Designing a nanobody against an Abi family protein

The target, an Abi family protein from Brumimicrobium oceani, has this sequence: MFTKRAFTIKEQISQLQDRGLNISNFELAEKYLSNISYYRLGEYWYVMQEDKANHIFKPNSQFKDVISLYNFDADLRVLLFSVIEKIEISLRTKLIYHLSHEIDPWWFQDFNLFQNNMALVKTLSNLQEILERTKDVTNV

The starting binder is a 116-residue nanobody: QVQLVESGGGLVQPGGRLRLSCAASGFTEPPNRMQWYRQSPGTERELVAAITIKSGRLDYGDSVKGRFTISRDNAKTTVYLEMNSLKPEDTATYYCSANKDSKSYWGRGTQVTVSS

The two are predicted to dock like this:
Amino acid sequence: MFTKRAFTIKEQISQLQDRGLNISNFELAEKYLSNISYYRLGEYWYVMQEDKANHIFKPNSQFKDVISLYNFDADLRVLLFSVIEKIEISLRTKLIYHLSHEIDPWWFQDFNLFQNNMALVKTLSNLQEILERTKDVTNV
Amino acid sequence: QVQLVESGGGLVQPGGRLRLSCAASGFTEPPNRMQWYRQSPGTERELVAAITIKSGRLDYGDSVKGRFTISRDNAKTTVYLEMNSLKPEDTATYYCSANKDSKSYWGRGTQVTVSS
Repeated sequence: MFTKRAFTIKEQISQLQDRGLNISNFELAEKYLSNISYYRLGEYWYVMQEDKANHIFKPNSQFKDVISLYNFDADLRVLLFSVIEKIEISLRTKLIYHLSHEIDPWWFQDFNLFQNNMALVKTLSNLQEILERTKDVTNV
Repeated sequence: QVQLVESGGGLVQPGGRLRLSCAASGFTEPPNRMQWYRQSPGTERELVAAITIKSGRLDYGDSVKGRFTISRDNAKTTVYLEMNSLKPEDTATYYCSANKDSKSYWGRGTQVTVSS
């Protein structure tokens, strides 16, 4: 719901100061609040609060530390995502290689033969069950 | 009508001391938090000190820690800034600020000049 007042950026700053968050660089605080949002930055300042029910910050808590935590997490996410992507590609490649040498190598390479036939998906599940010793593998 | 009036500024020699006062009037209940900021021409406004009125909790800027002390009177309507070991870089206009009900209130400022 739009109230007449979602808090303005200046009101958000005043509320944070009320709660004990020290803000020196107002222009920087306005930049981050307007571009990232109060609620998303709140995920980072939550750990800086000593009274979480009333949202009261620990003594000497500074807005610059919220920014530092946000930027650290953003940089870490970029790094981890690139590593996870490489692992996914490697696992997908090894799975396709193994299934191609254990079942029928052409079925992976000719995906068009499988697009129009739900029975092929069921057949694949049955073959995977046989390969998994006695366990089922569901293809949907 | 809420008013914040700073006083106690002036000219002082390096190593000297000064006491600033900020009288708050027009509040039906005490503000939640009061602060001192300072600003020199051509620079960004800088937090000097802050006090949470009910609890008496104190916060200080890094550049003044150990030299400046913020305090309040018993009626919780006036806050003070005791400034010791003043340096030329402390020269600025000092502003009092108060926060109440997600609103910020500011005084007009008082000039502090530290020079020989």

The site spans the target's helical Ser14, Gln17, Asp18 and Phe26, and loops bearing Phe7, Gly20 to Ser24 and Phe57 to Asn60. The nanobody meets it with all three CDR loops and part of its framework. Numbering is sequential along each chain, not an antibody scheme. Every structure and binding effect here is computed rather than measured. Each variant makes one substitution in the best design so far and is compared with it.

What does D59Q do in the nanobody's CDR2? It is predicted to diminish binding. Asp59 rests against the target's Asn22 and hydrogen-bonds to the backbone of Asn60. The longer, neutral glutamine instead bonds to the target's Glu50 and Phe57 backbone and touches Pro59, with the nanobody docked differently. These contacts apparently do not make up for the old arrangement.

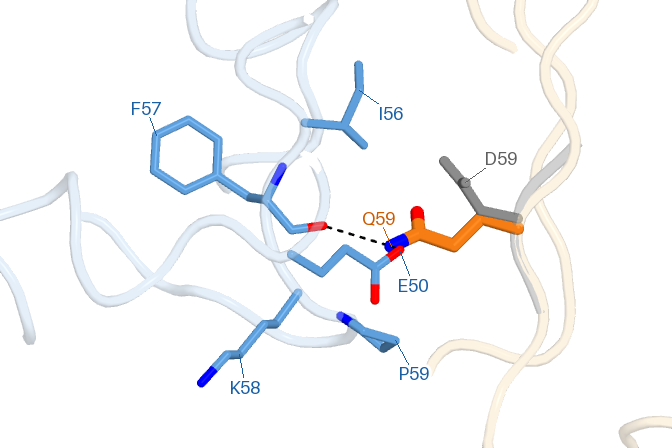
D59Q near target Glu50, Phe57 and Pro59, with the old binder laid onto the new pose, the old side chain gray, the new one orange and target residues blue. Only one of the repeated predictions is pictured each time, with dashes for its possible hydrogen bonds; the description keeps to bonds found in a majority of the models.

And a large aromatic there, D59W? Predicted binding falls sharply. The complex cannot be modelled reliably, so the tryptophan has no contacts we can trust. Its bulk may not fit where aspartate meets the target's Asn22 and Asn60.

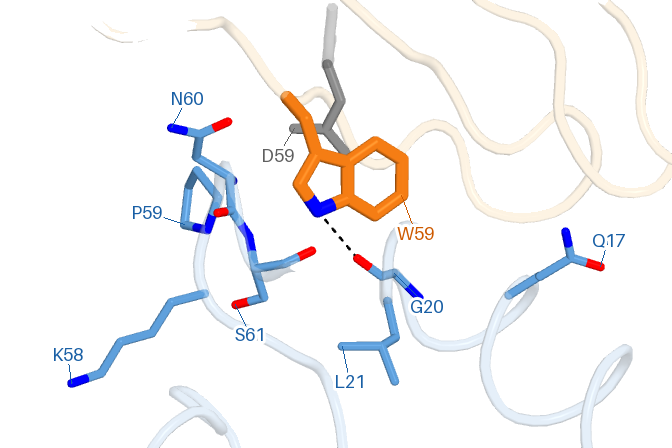
D59W with target Gly20, Pro59 and Asn60.

How about a small residue, D59S? This is also predicted to diminish binding, and the docking is uncertain. Taken together, the substitutions suggest that aspartate's particular reach and charge suit this spot, so Asp59 stays.

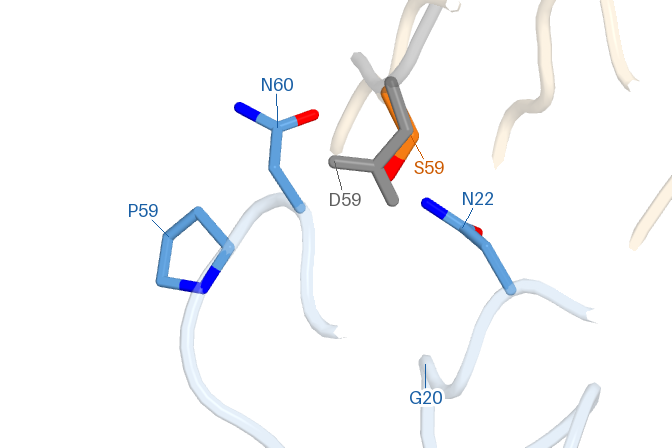
D59S with target Asn22, Pro59 and Asn60.

What happens with R57Y, also in CDR2? The variant is predicted to diminish binding. Arg57 hydrogen-bonds to the backbone at the target's Gly20 and Phe57 and lies against Pro59. Tyrosine yields no dependable placement, and probably cannot bridge those loops as arginine's branched tip does.

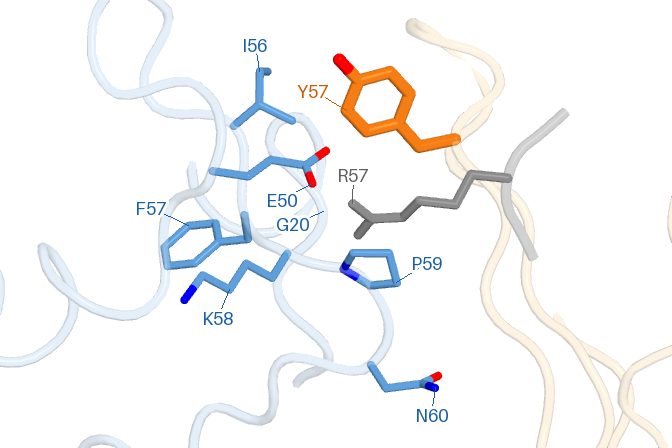
R57Y with target Gly20, Phe57 and Pro59.

What about Q35S in CDR1? Computed binding is diminished. Gln35 hydrogen-bonds to the target's Gln17, while serine makes no consistent contact, presumably because it is too short.

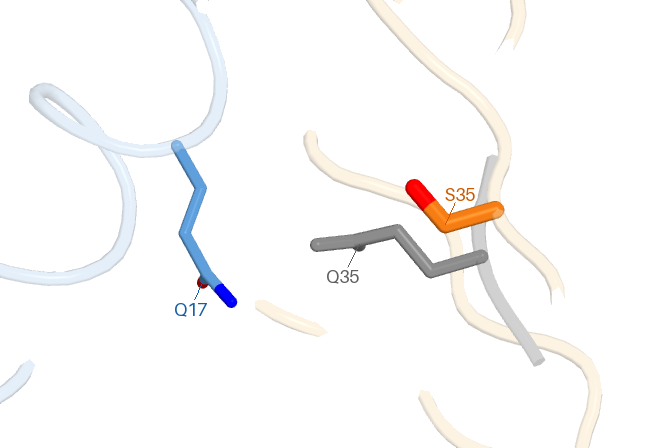
Q35S with target Gln17.

How does S104N fare in CDR3? It is predicted to diminish binding. Ser104 hydrogen-bonds to the target's Ser14, and with asparagine the nanobody's position becomes uncertain. Both side chains can form hydrogen bonds, so the cause is unclear.

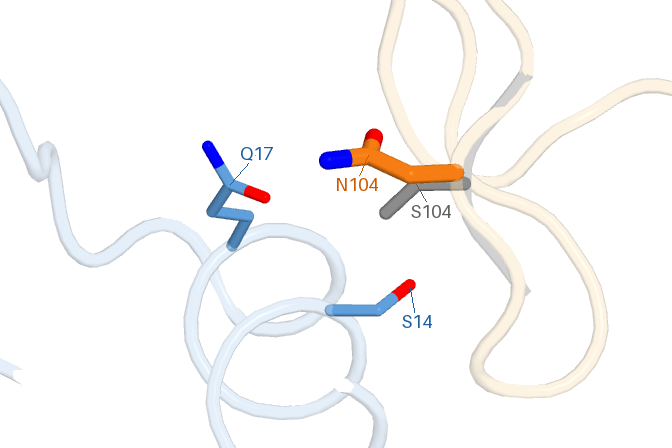
S104N near target Ser14 and Gln17, with the variant laid onto the earlier design's pose.

What does R33G do in CDR1? Expected binding is greatly diminished. Arg33 hydrogen-bonds to the target's Asn22 and Gln17 backbone and lies over Gly20. Glycine has no side chain for any of this and may loosen the loop. No credible docking emerges.

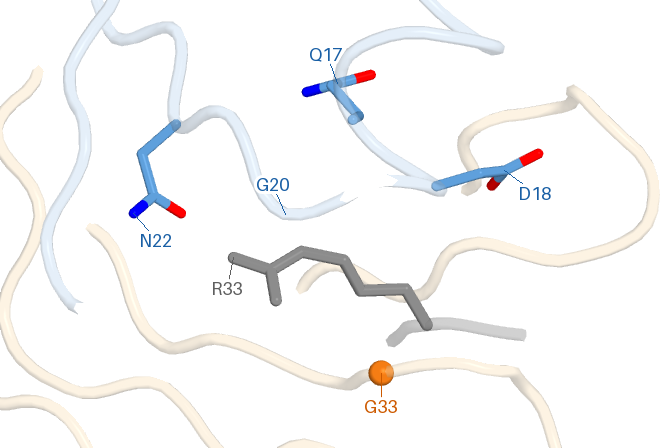
R33G with target Gln17, Gly20 and Asn22.

Back in CDR2, what of R57W? This substitution is predicted to diminish binding, leaving the pose unresolved. Like tyrosine, tryptophan offers a broad ring but seems a poor replacement for arginine's bonds to the target's backbone.

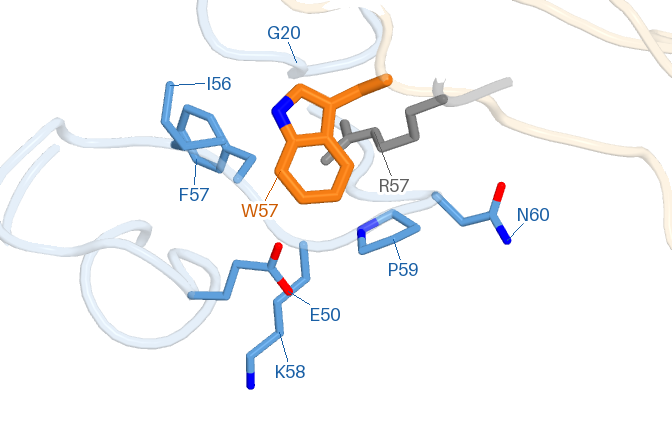
R57W with target Gly20, Phe57 and Pro59.

What follows from K103N in CDR3? A large drop in binding is predicted, with no trustworthy placement. Lys103 bonds to the target's Ser14 through its own backbone, which asparagine also has, so the contacts do not explain the loss.

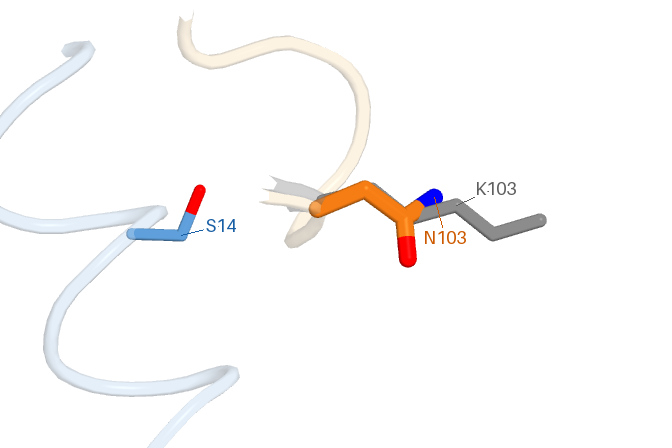
K103N near target Ser14, with the variant laid onto the earlier design's pose.

And N99Y, in the same loop? It is predicted to diminish binding strongly. Asn99 hydrogen-bonds to the target's Ser14 and Gln17, while the tyrosine variant settles into no clear pose. A ring may be too large for the space against this helix.

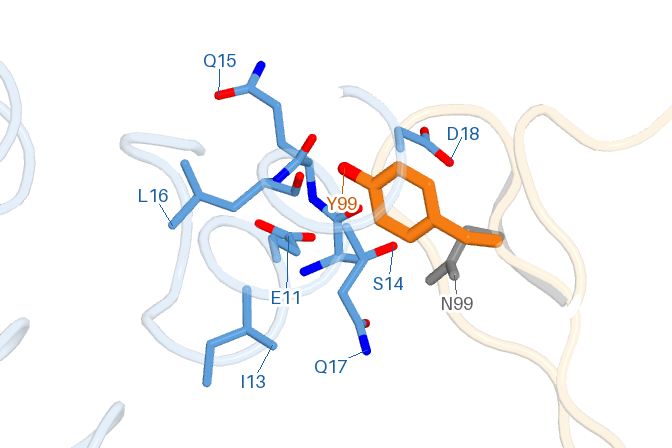
N99Y near target Ser14 and Gln17, with the variant laid onto the earlier design's pose.

What does S102K do in CDR3? It is predicted to boost binding. Ser102 touches the target's Phe7, and lysine keeps that contact while also reaching Glu11, where its positive charge plausibly suits the acid. Elsewhere, the nanobody's Asn32 gains a bond to the target's Asp18 backbone and Arg33 settles against Gln17, though Gln35 loses its bond to Gln17. This becomes the best design so far.

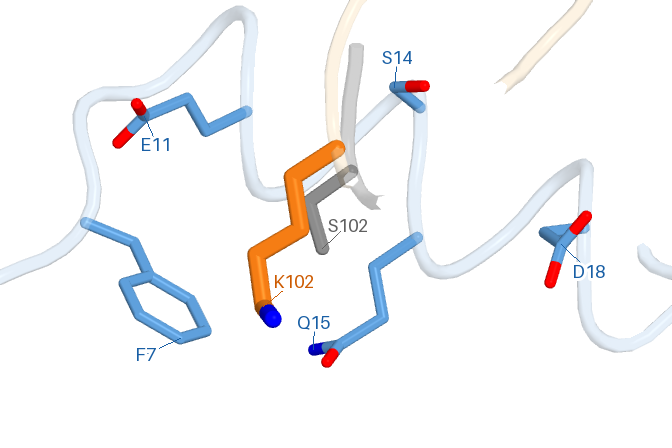
S102K with target Phe7 and Glu11.

With Lys102 in place, how does N32Q fare in CDR1? Predicted binding is diminished. Asn32 hydrogen-bonds to both the side chain and backbone of the target's Asp18, whereas glutamine merely touches it, probably because the extra carbon misplaces the amide. The nanobody's Gln35 regains its bond to the target's Gln17, but Arg33 loses touch with Asp18. Asn32 stays.

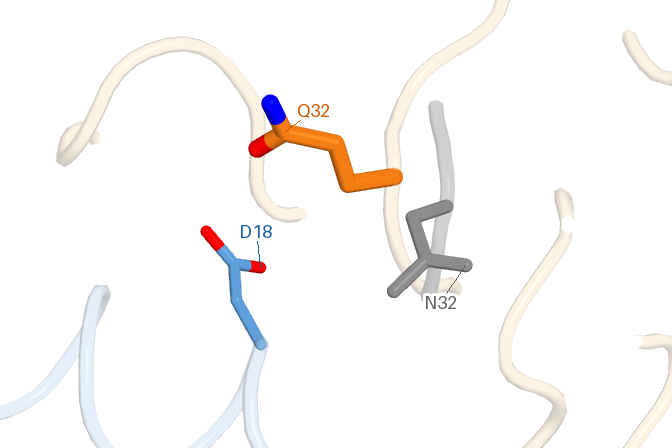
N32Q with target Asp18.

What about T52L in CDR2? The substitution is predicted to boost binding. Thr52 only grazes the target's Asp18, while leucine rests on Gly20, whose lack of a side chain may leave room for a nonpolar partner. The nanobody's Asp59 also gains a bond to the target's Asn22 and closer contact with Asn60. In exchange, Asn32 and Arg57 lose bonds to the target's backbone at Asp18 and Lys58 respectively, and Arg33 leaves Asp18. Leu52 joins Lys102 in the best design so far.

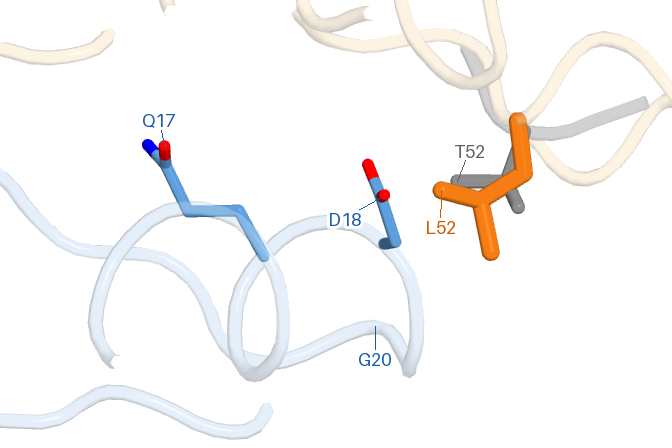
T52L with target Asp18 and Gly20.

What does S104Q do on this background? Predicted binding is essentially unchanged. Ser104 now only brushes the target's Gln17, whereas glutamine hydrogen-bonds to it and lies against Phe26. Added contacts evidently need not bring a gain, and serine is kept.

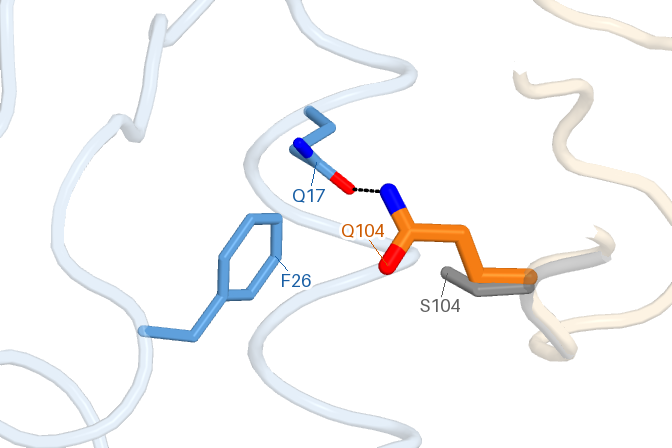
S104Q with target Gln17 and Phe26.

And a charge reversal in CDR2, R57D? It is predicted to diminish binding greatly. Arginine's contacts with the target's Gly20, Phe57 and Pro59 disappear, and aspartate sits near the target's Glu50, which likely repels it. In CDR3, Asn99 gains contact with the target's Gln17 and Lys103 a backbone bond to Ser14, without offsetting the loss.

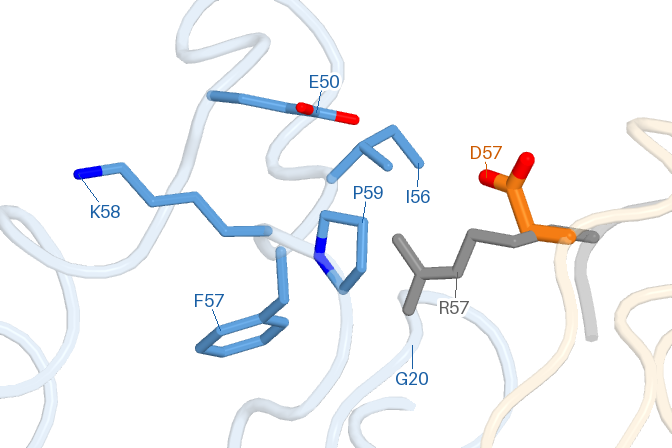
R57D with target Gly20, Glu50, Phe57 and Pro59.

The best design overall carries S102K and T52L: QVQLVESGGGLVQPGGRLRLSCAASGFTEPPNRMQWYRQSPGTERELVAAILIKSGRLDYGDSVKGRFTISRDNAKTTVYLEMNSLKPEDTATYYCSANKDKKSYWGRGTQVTVSS

It is predicted to bind far better than the starting nanobody, with moderate confidence in the modelled interface.

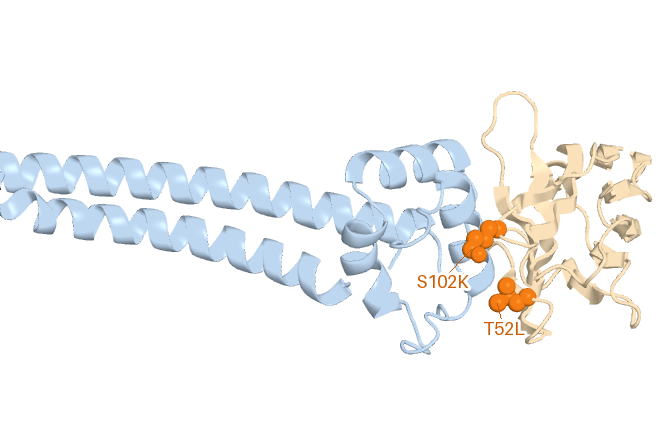
The whole final complex, with the target pale blue, the binder pale orange and the side chains that differ from the start as orange spheres.

So what does this target want? The predictions favor a polar core on the binder: asparagine at 32 for the target's Asp18, arginine at 33 for Gln17 and Asn22, and asparagine at 99 for Gln17. In CDR2 they favor arginine at 57 to bridge the target's backbone at Gly20 and Phe57, aspartate at 59 for Asn22 and Asn60, and nonpolar leucine at 52 over Gly20. At 102 they favor a long, positive lysine by the target's Phe7 and Glu11. The framework's Tyr37 and Trp106 cover the target's Phe26, and Leu47 meets Asn22, though none of these was varied.

The predictions argue against aromatics at binder positions 57, 59 and 99, negative charge near the target's Glu50, removing the side chain at 33, lengthening 32, shortening 35, and asparagine at 103 or 104. Here, the modelled gains come from extending lightly engaged side chains while keeping the main hydrogen-bonding residues in place.